# Fitting a nanobody to the strands of a sulfur carrier

A histidine sits between a lysine and an isoleucine on one strand of the target, tRNA 2-thiouridine synthesizing protein A from Gammaproteobacteria. Around it, neighbouring strands mix hydrophobic and charged side chains.

Target sequence: MDSSQLKIVTIDAIGQPCPMPLLMLKRALKANSITETKFHLISSDENSEVDILRYCQLHHLQCRFQMISDHEFHYEIAQNMQD

Starting nanobody (VHH): EVQLVESGGGLVQPGGSLRLSCVGSGRIFINADFGWYRQAPGQEPEFLARIFDDGKIRYADSVKGRFTISRDLAKSTVYLQMDYLKPEDTAVYYCNAIGLIEFEVAWGQGTQVTVSS

Modelled complex:
Amino acid sequence: MDSSQLKIVTIDAIGQPCPMPLLMLKRALKANSITETKFHLISSDENSEVDILRYCQLHHLQCRFQMISDHEFHYEIAQNMQD
Amino acid sequence: EVQLVESGGGLVQPGGSLRLSCVGSGRIFINADFGWYRQAPGQEPEFLARIFDDGKIRYADSVKGRFTISRDLAKSTVYLQMDYLKPEDTAVYYCNAIGLIEFEVAWGQGTQVTVSS
């Protein structure tokens, strides 16, 4: 089945120091089907990049990263595409 | 392609109000988060407000209670209502959009707000 429409769950972790952004991501992943959902996480902690990217790598999740400013970091987390 | 244009800036006396508009084009506006930021000369950019795709809203503490973000999807426009303006609100105000489908970012060119006696 082509996944042309995924729901998007936003995780607003602004103002939360590490490890809270990762913990919030883990809660959202538990509460939502990874096959039906993309996650948009927003953090103000610059150290969240290490936590989030490493977690996604270890758990085989796609993760894209955008820095909006020195205090605003955005991540898109989704299921890896299957060949 | 996504383009954003801010307007509504100008000169206003302390205690006054302004309403900024951010008009968007392209498909990003349908599934996006929108934010307002400002930058005064010699300062780093400051986050002010964001309206998320699902309608949730966040404000910076410095403007909570004075600024209100809203959107009109039919007009492809995001607004920032600014009340009780102070001289320290003087800055160039920018909007941005973060598209959630393609995960892309667009910024406007900015609009000047000056609060002075």
């Amino acid at each position: 089945m082509d996944s042309s429409q995924l729901k998007i769950v936003t995780i607003d972790a602004i103002g939360q120091p590490c490890p809270m952004p990762l913990l919030m991501l883990k809660r959202a992943l538990k509460a939502n089907s990874i096959t039906e959902t993309k996650f948009h996480l927003i953090s103000s902690d610059e150290n969240s990049e290490v936590d989030i990217l490493r977690y996604c790598q270890l758990h085989h999740l796609q993760c894209r990263f955008q820095m909006i400013s020195d205090h605003e970091f955005h991540y898109e987390i989704a299921q890896n595409m299957q060949d | 392609e996504v383009q954003l244009v801010e307007s509504g800036g100008g000169l206003v006396q302390p205690g006054g109000s302004l309403r900024l508009s951010c008009v968007g084009s392209g498909r990003i506006f349908i599934n996006a988060d929108f934010g307002w930021y400002r930058q005064a000369p010699g300062q780093e950019p400051e986050f002010l407000a964001r309206i998320f795709d699902d309608g949730k809203i966040r404000y910076a503490d410095s403007v909570k209670g004075r600024f209100t973000i809203s959107r009109d999807l039919a007009k492809s426009t995001v607004y920032l209502q600014m009340d009780y303006l102070k001289p320290e609100d003087t800055a160039v105000y920018y909007c941005n959009a973060i598209g959630l489908i393609e995960f892309e970012v667009a910024w406007g060119q900015g609009t000047q707000v000056t609060v002075s006696s």

Every structure and outcome here comes from computation, not measurement. Numbering is sequential along each chain, with no antibody scheme. Each round edits the nanobody's running best, beginning with a design that cannot be reliably placed on the target.

## CDR2 and the middle of CDR3

Is D53N, in CDR2, better, worse or a tie? Better, by prediction, and it becomes the running best. The nanobody now settles into a pose, yet N53 has no consistent partner on the target, so its contacts leave the gain unexplained.

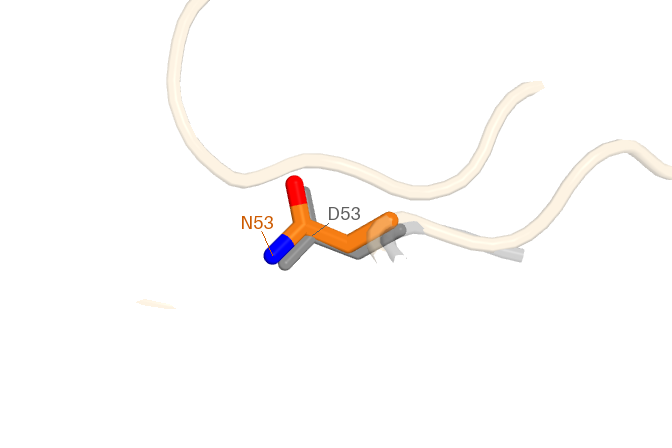
D53N has no target residue near enough to draw; close-ups show old side chains in gray, new ones in orange and target residues in blue. Each close-up shows one of several predicted models, with close polar atoms joined by dashes; the text goes by what most predictions agree on, which may be fewer bonds.

Would R58P in CDR2, with I101L in CDR3, compromise the hold? Yes, severely in the prediction, so both are dropped. R58 forms a salt bridge with target D12 and rests against I14, while I101 touches target S4 and hydrogen-bonds through its backbone to K38. The variant has no reliable pose. Proline removes the charge and constrains the backbone, but either edit could be responsible.

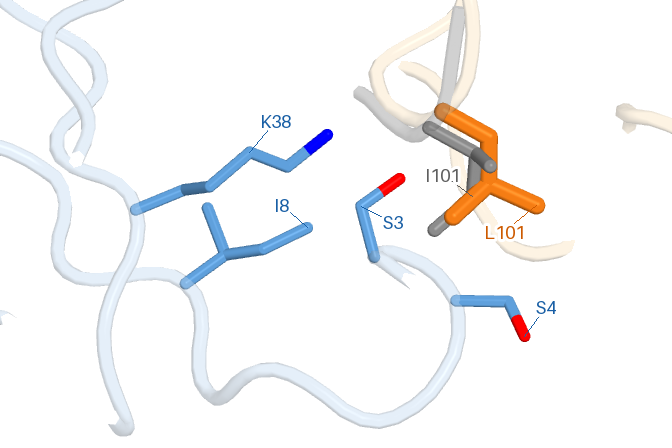
I101L is shown with target S3, S4, I8 and K38.

How does L100I, in CDR3, bind compared with the running best? Far more weakly, the model predicts, and leucine stays. L100 nestles against target I8 and H40, with a backbone hydrogen bond to K38. With isoleucine, the pose becomes uncertain. The two are similarly hydrophobic, so branching next to the backbone may be what fits poorly.

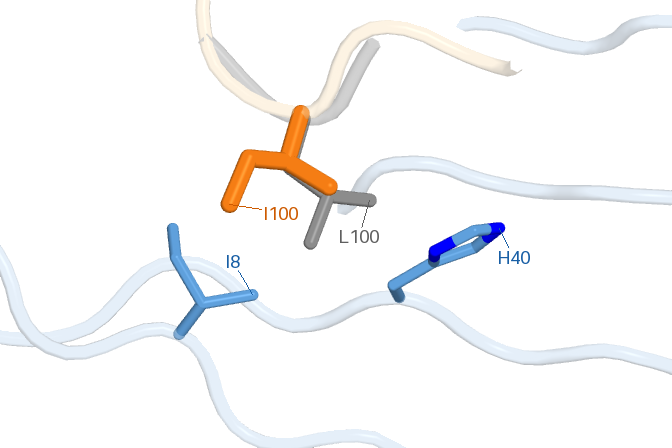
L100I is shown with target I8 and H40.

Do L100N and E104D, both in CDR3, strengthen, weaken or preserve binding? They greatly weaken it, by this estimate, and are discarded. Asparagine puts a polar amide where leucine meets target I8 and H40, whereas E104 only grazes target Q66. No dependable pose remains. Position 100 is the likelier cause, though the pair cannot prove it.

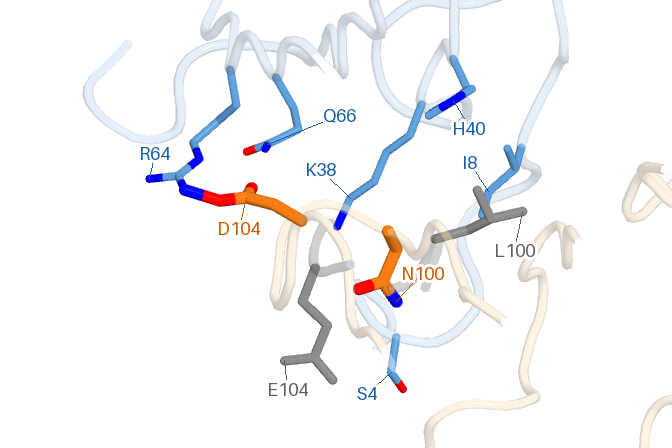
L100N and E104D are shown with target I8, K38, H40, R64 and Q66.

Are R50H in CDR2 and F103H in CDR3 an improvement? No, they are a large predicted regression, and neither is kept. R50 pairs with target E72. F103 lies across target R64, F65, Q66, H74, Y75 and E76, its backbone hydrogen-bonding to Q66. Histidine is shorter and less charged than arginine, and more polar than phenylalanine, so either swap might explain why the pose is lost.

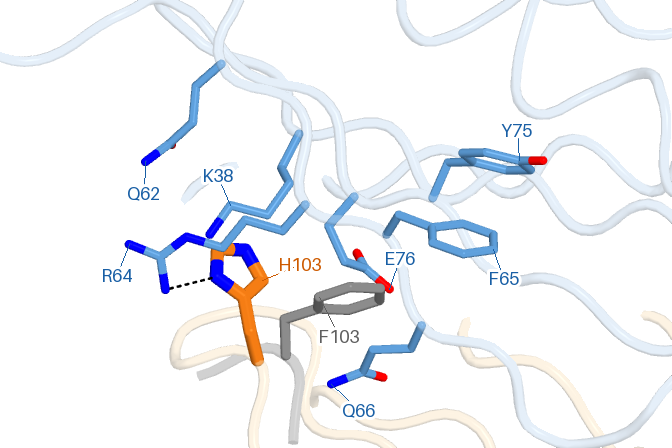
F103H is shown with target R64, F65, Q66, Y75 and E76.

## CDR1 and the flanks of the site

Does D33I, in CDR1, come out better, worse or tied? Better in the model, and it joins the running best. D33 hydrogen-bonds to target H40, whereas I33 only brushes H40 and I42. The nanobody's F103 now reaches H40 too. A nonpolar side chain may suit this spot because a carboxylate is costly to strip of water, even when it gains a hydrogen bond.

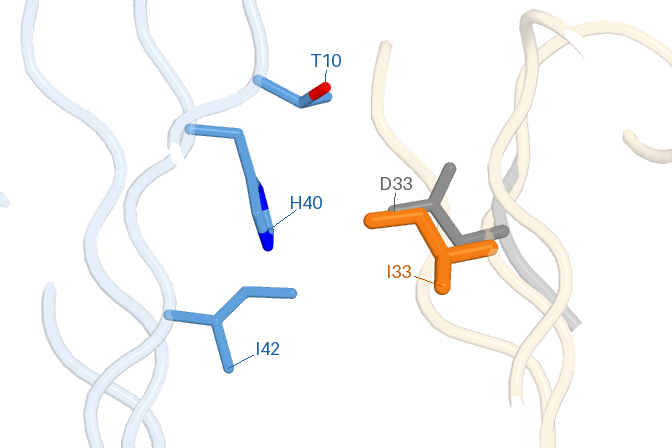
D33I is shown with target T10, H40 and I42.

Would R50N, in CDR2, loosen the hold? Probably not: the predicted hold is about the same, and the running best keeps arginine. The salt bridge to target E72 gives way to a faint contact, which suggests that this charge pair adds little at this stage.

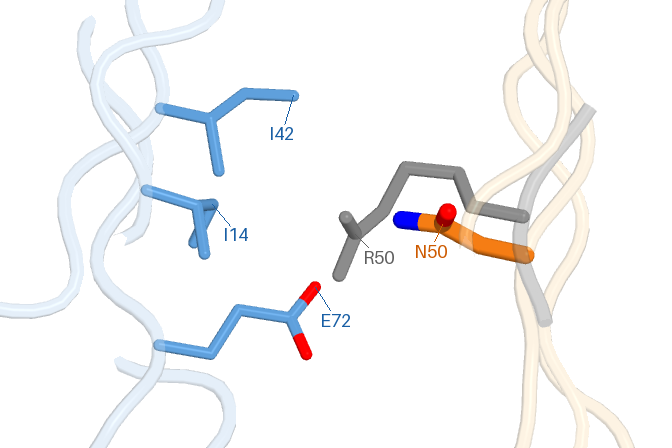
R50N is shown with target I14, I42 and E72.

How tightly does V105Y, in CDR3, bind relative to the running best? More weakly, as modelled, so valine remains. Both side chains lean on target Q66 and I68. The unchanged partners do not explain the loss, though the larger ring may be awkward to accommodate.

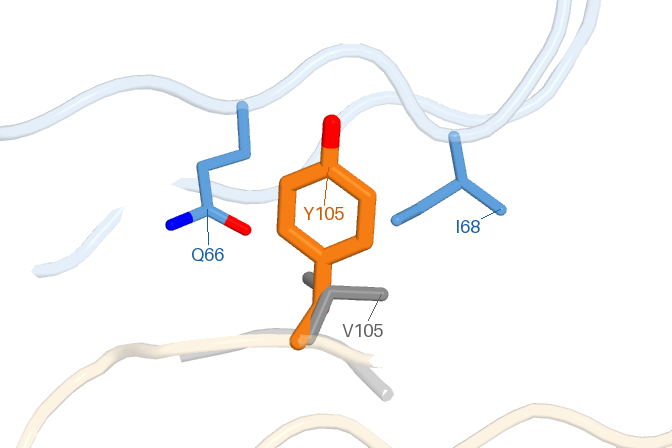
V105Y is shown with target Q66 and I68.

## The central strands and the acidic edge

What is the best estimate for L100D in CDR3? It weakens predicted binding and is set aside. Aspartate keeps the contact with target I8 and the backbone bond to K38 but gives up H40. The nanobody's I101 loses its own bond to K38. New contacts from R50, R58 and I98, to target I42, D12 and H40 respectively, do not compensate. A short, charged group probably fills leucine's place poorly.

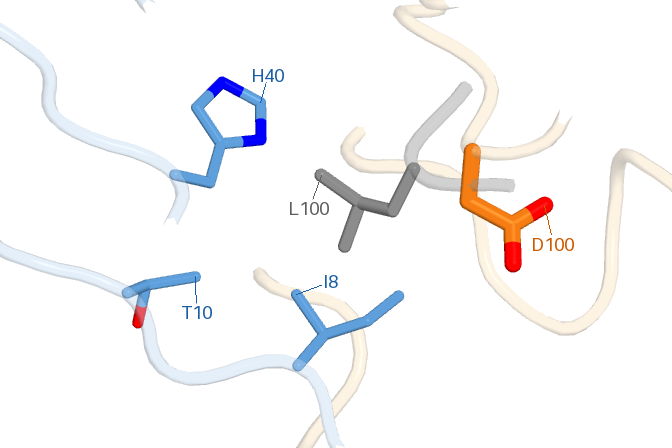
L100D is shown with target I8, T10 and H40.

Do I98L and F103R, both in CDR3, improve binding? No, the predicted regression is large, and both are abandoned. I98 sits against target I68 and H74, and F103 covers the patch from H40 to E76. The variant cannot be placed with confidence. Trading a broad ring for a flexible charge beside target R64 is a plausible cause, but I98L may contribute.

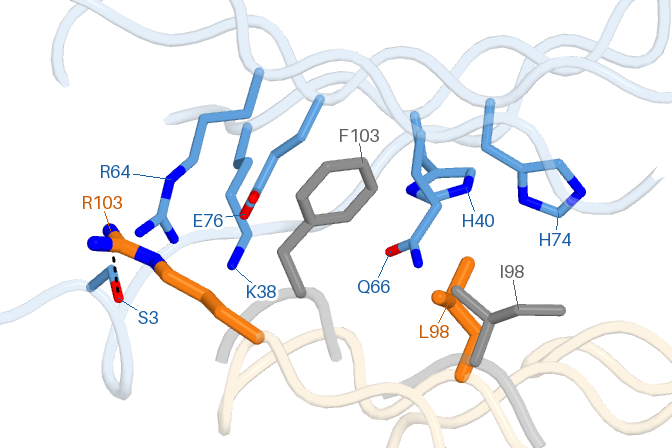
F103R and I98L are shown with target H40, R64, Q66, H74 and E76.

Better, worse or a tie for R50Y in CDR2? Worse, by computation, so arginine stays. Tyrosine replaces the salt bridge with hydrogen bonds to target E72 and H74, and presses against I14, I42 and E72. More contacts bring no benefit here. Since the uncharged asparagine ties, the ring's bulk is a likelier problem than the missing charge.

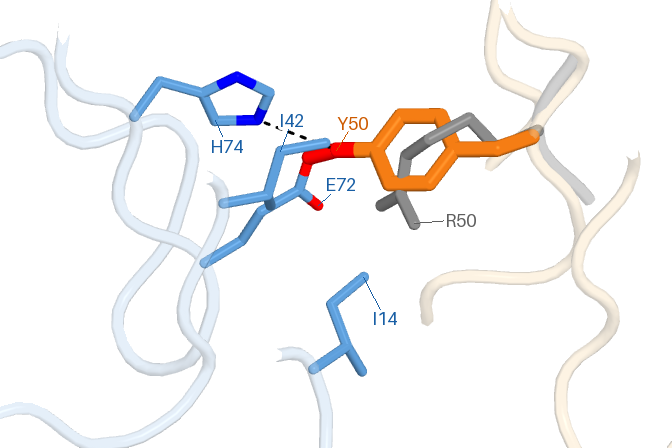
R50Y is shown with target I14, I42, E72 and H74.

Would F52I in CDR2, with I98F in CDR3, compromise the hold? Unlikely: it is predicted to tighten, and both enter the running best. F52 touches target T10, D12 and I42, while I52 keeps only T10. F98 adds target H40 and Q66 to the I68 and H74 that isoleucine reaches.

The nanobody's R50 gains a salt bridge to target D12, and N53 hydrogen-bonds to T10 and the backbone of I8. Meanwhile, nanobody Y37 leaves target I68, V105 leaves Q66, and I101 loses its bond to K38. Shifting bulk from CDR2 to CDR3 may seat the loops better, but neither edit can be credited alone.

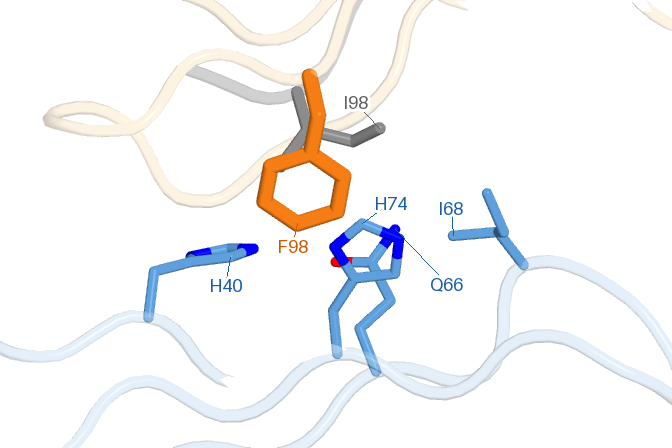
I98F is shown with target H40, Q66, I68 and H74.

## The loops around the first strand

How does the nanobody bind with N31V in CDR1 and L100F in CDR3? Far more weakly than the running best, by prediction, and both are dropped. N31 skims target I8, while V31 has no lasting contact. F100 keeps I8 but loses H40. The nanobody's F103 gains a backbone bond to target Q66, but R50 parts from D12. The ring may fit leucine's place badly, although N31V is not tested separately.

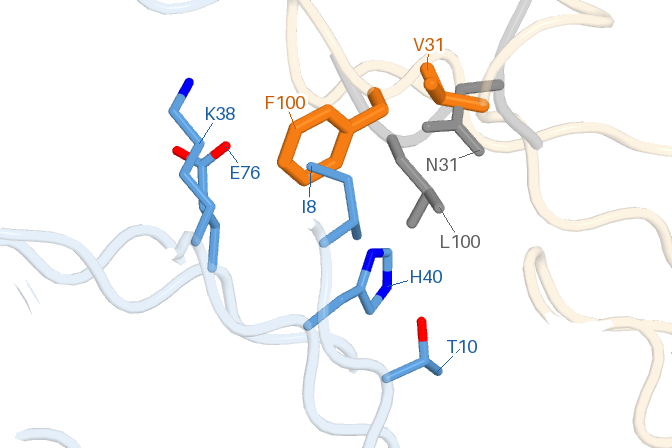
L100F and N31V are shown with target I8, T10, K38 and H40.

Do R50N and I52S, both in CDR2, strengthen, weaken or preserve binding? They sharply weaken it, by this estimate, and are not retained. Position 50 loses target D12, E72 and I42, position 52 loses T10, and N53 loses its hydrogen bonds. Backbone bonds from nanobody I101 and F103 to target K38 and Q66 do not make up for this. R50N ties earlier, but arginine has since gained partners, so serine cannot be singled out.

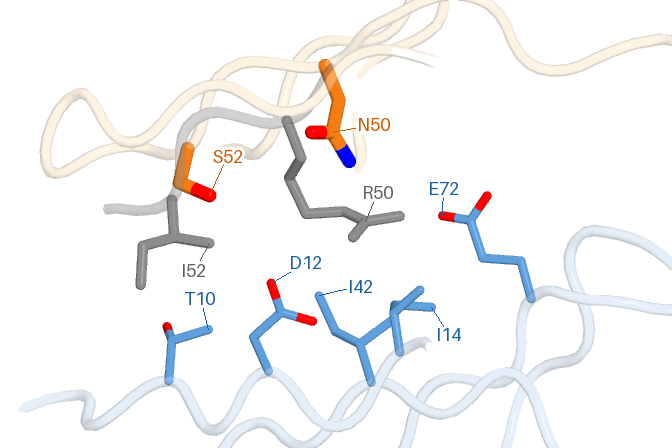
R50N and I52S are shown with target T10, D12, I42 and E72.

Are I52L and N53I, in CDR2, an improvement? No, predicted binding is about level, and the running best stands. L52 still meets target T10, while I53 exchanges asparagine's hydrogen bonds for nonpolar contact with I8. The nanobody's I101 gains target S4 and a backbone bond to K38, while R50 loses D12. These gains and losses may cancel.

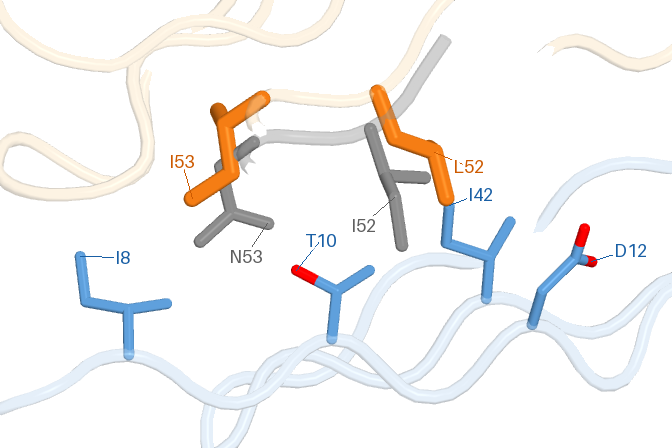
N53I and I52L are shown with target I8, T10, D12 and I42.

## The end of CDR3

Is V105F better, worse or a tie? Far worse in the prediction, so valine is kept. Both side chains contact target I68. The nanobody's I101 regains its backbone bond to target K38, but R50 loses its salt bridge to D12. As with tyrosine, the ring may be too bulky, here perhaps shifting the wider interface.

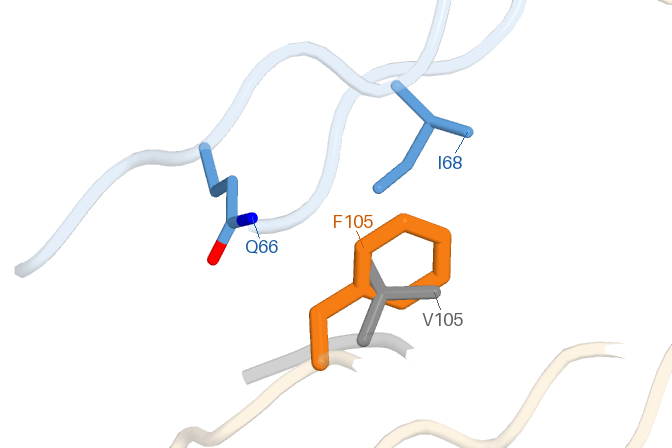
V105F is shown with target Q66 and I68.

## The whole interface

The overall best carries D33I, F52I, D53N and I98F. It is predicted to bind far better than the start, with moderate confidence in the interface.

Final nanobody: EVQLVESGGGLVQPGGSLRLSCVGSGRIFINAIFGWYRQAPGQEPEFLARIINDGKIRYADSVKGRFTISRDLAKSTVYLQMDYLKPEDTAVYYCNAFGLIEFEVAWGQGTQVTVSS

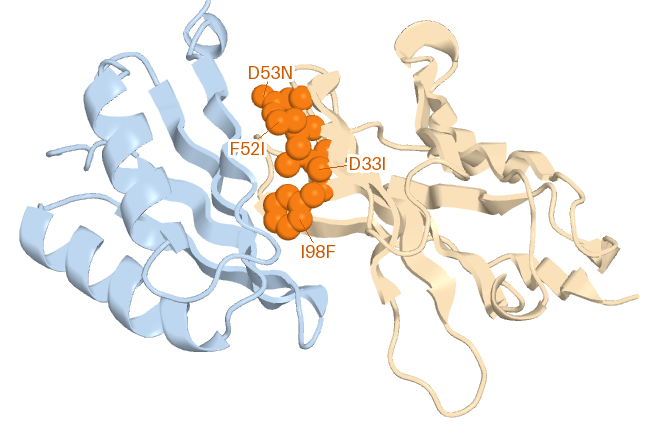
The final complex shows the target in pale blue, the nanobody in pale orange and side chains changed from the start as orange spheres.

What does this target want? The predictions favor a hydrophobic CDR3 spread across its strands: leucine at 100 against target I8 and H40, and compact valine at 105 against I68. Phenylalanines at 98 and 103 cover target H40, Q66 and H74, though neither position is tested alone. In CDR1, isoleucine at 33 is preferred to aspartate beside target H40.

In CDR2, the favored design has an aliphatic residue at 52 and an uncharged one at 53, facing target T10 and I8. R50 and R58 meet the acidic edge at target D12, with R50 also reaching E72. Framework Y37 and E44 hydrogen-bond to target E72 and H71.

The predictions argue against aspartate at 33, 53 or 100, isoleucine at 100, tyrosine at 50 and aromatic rings at 105, even where the new side chain keeps or adds contacts.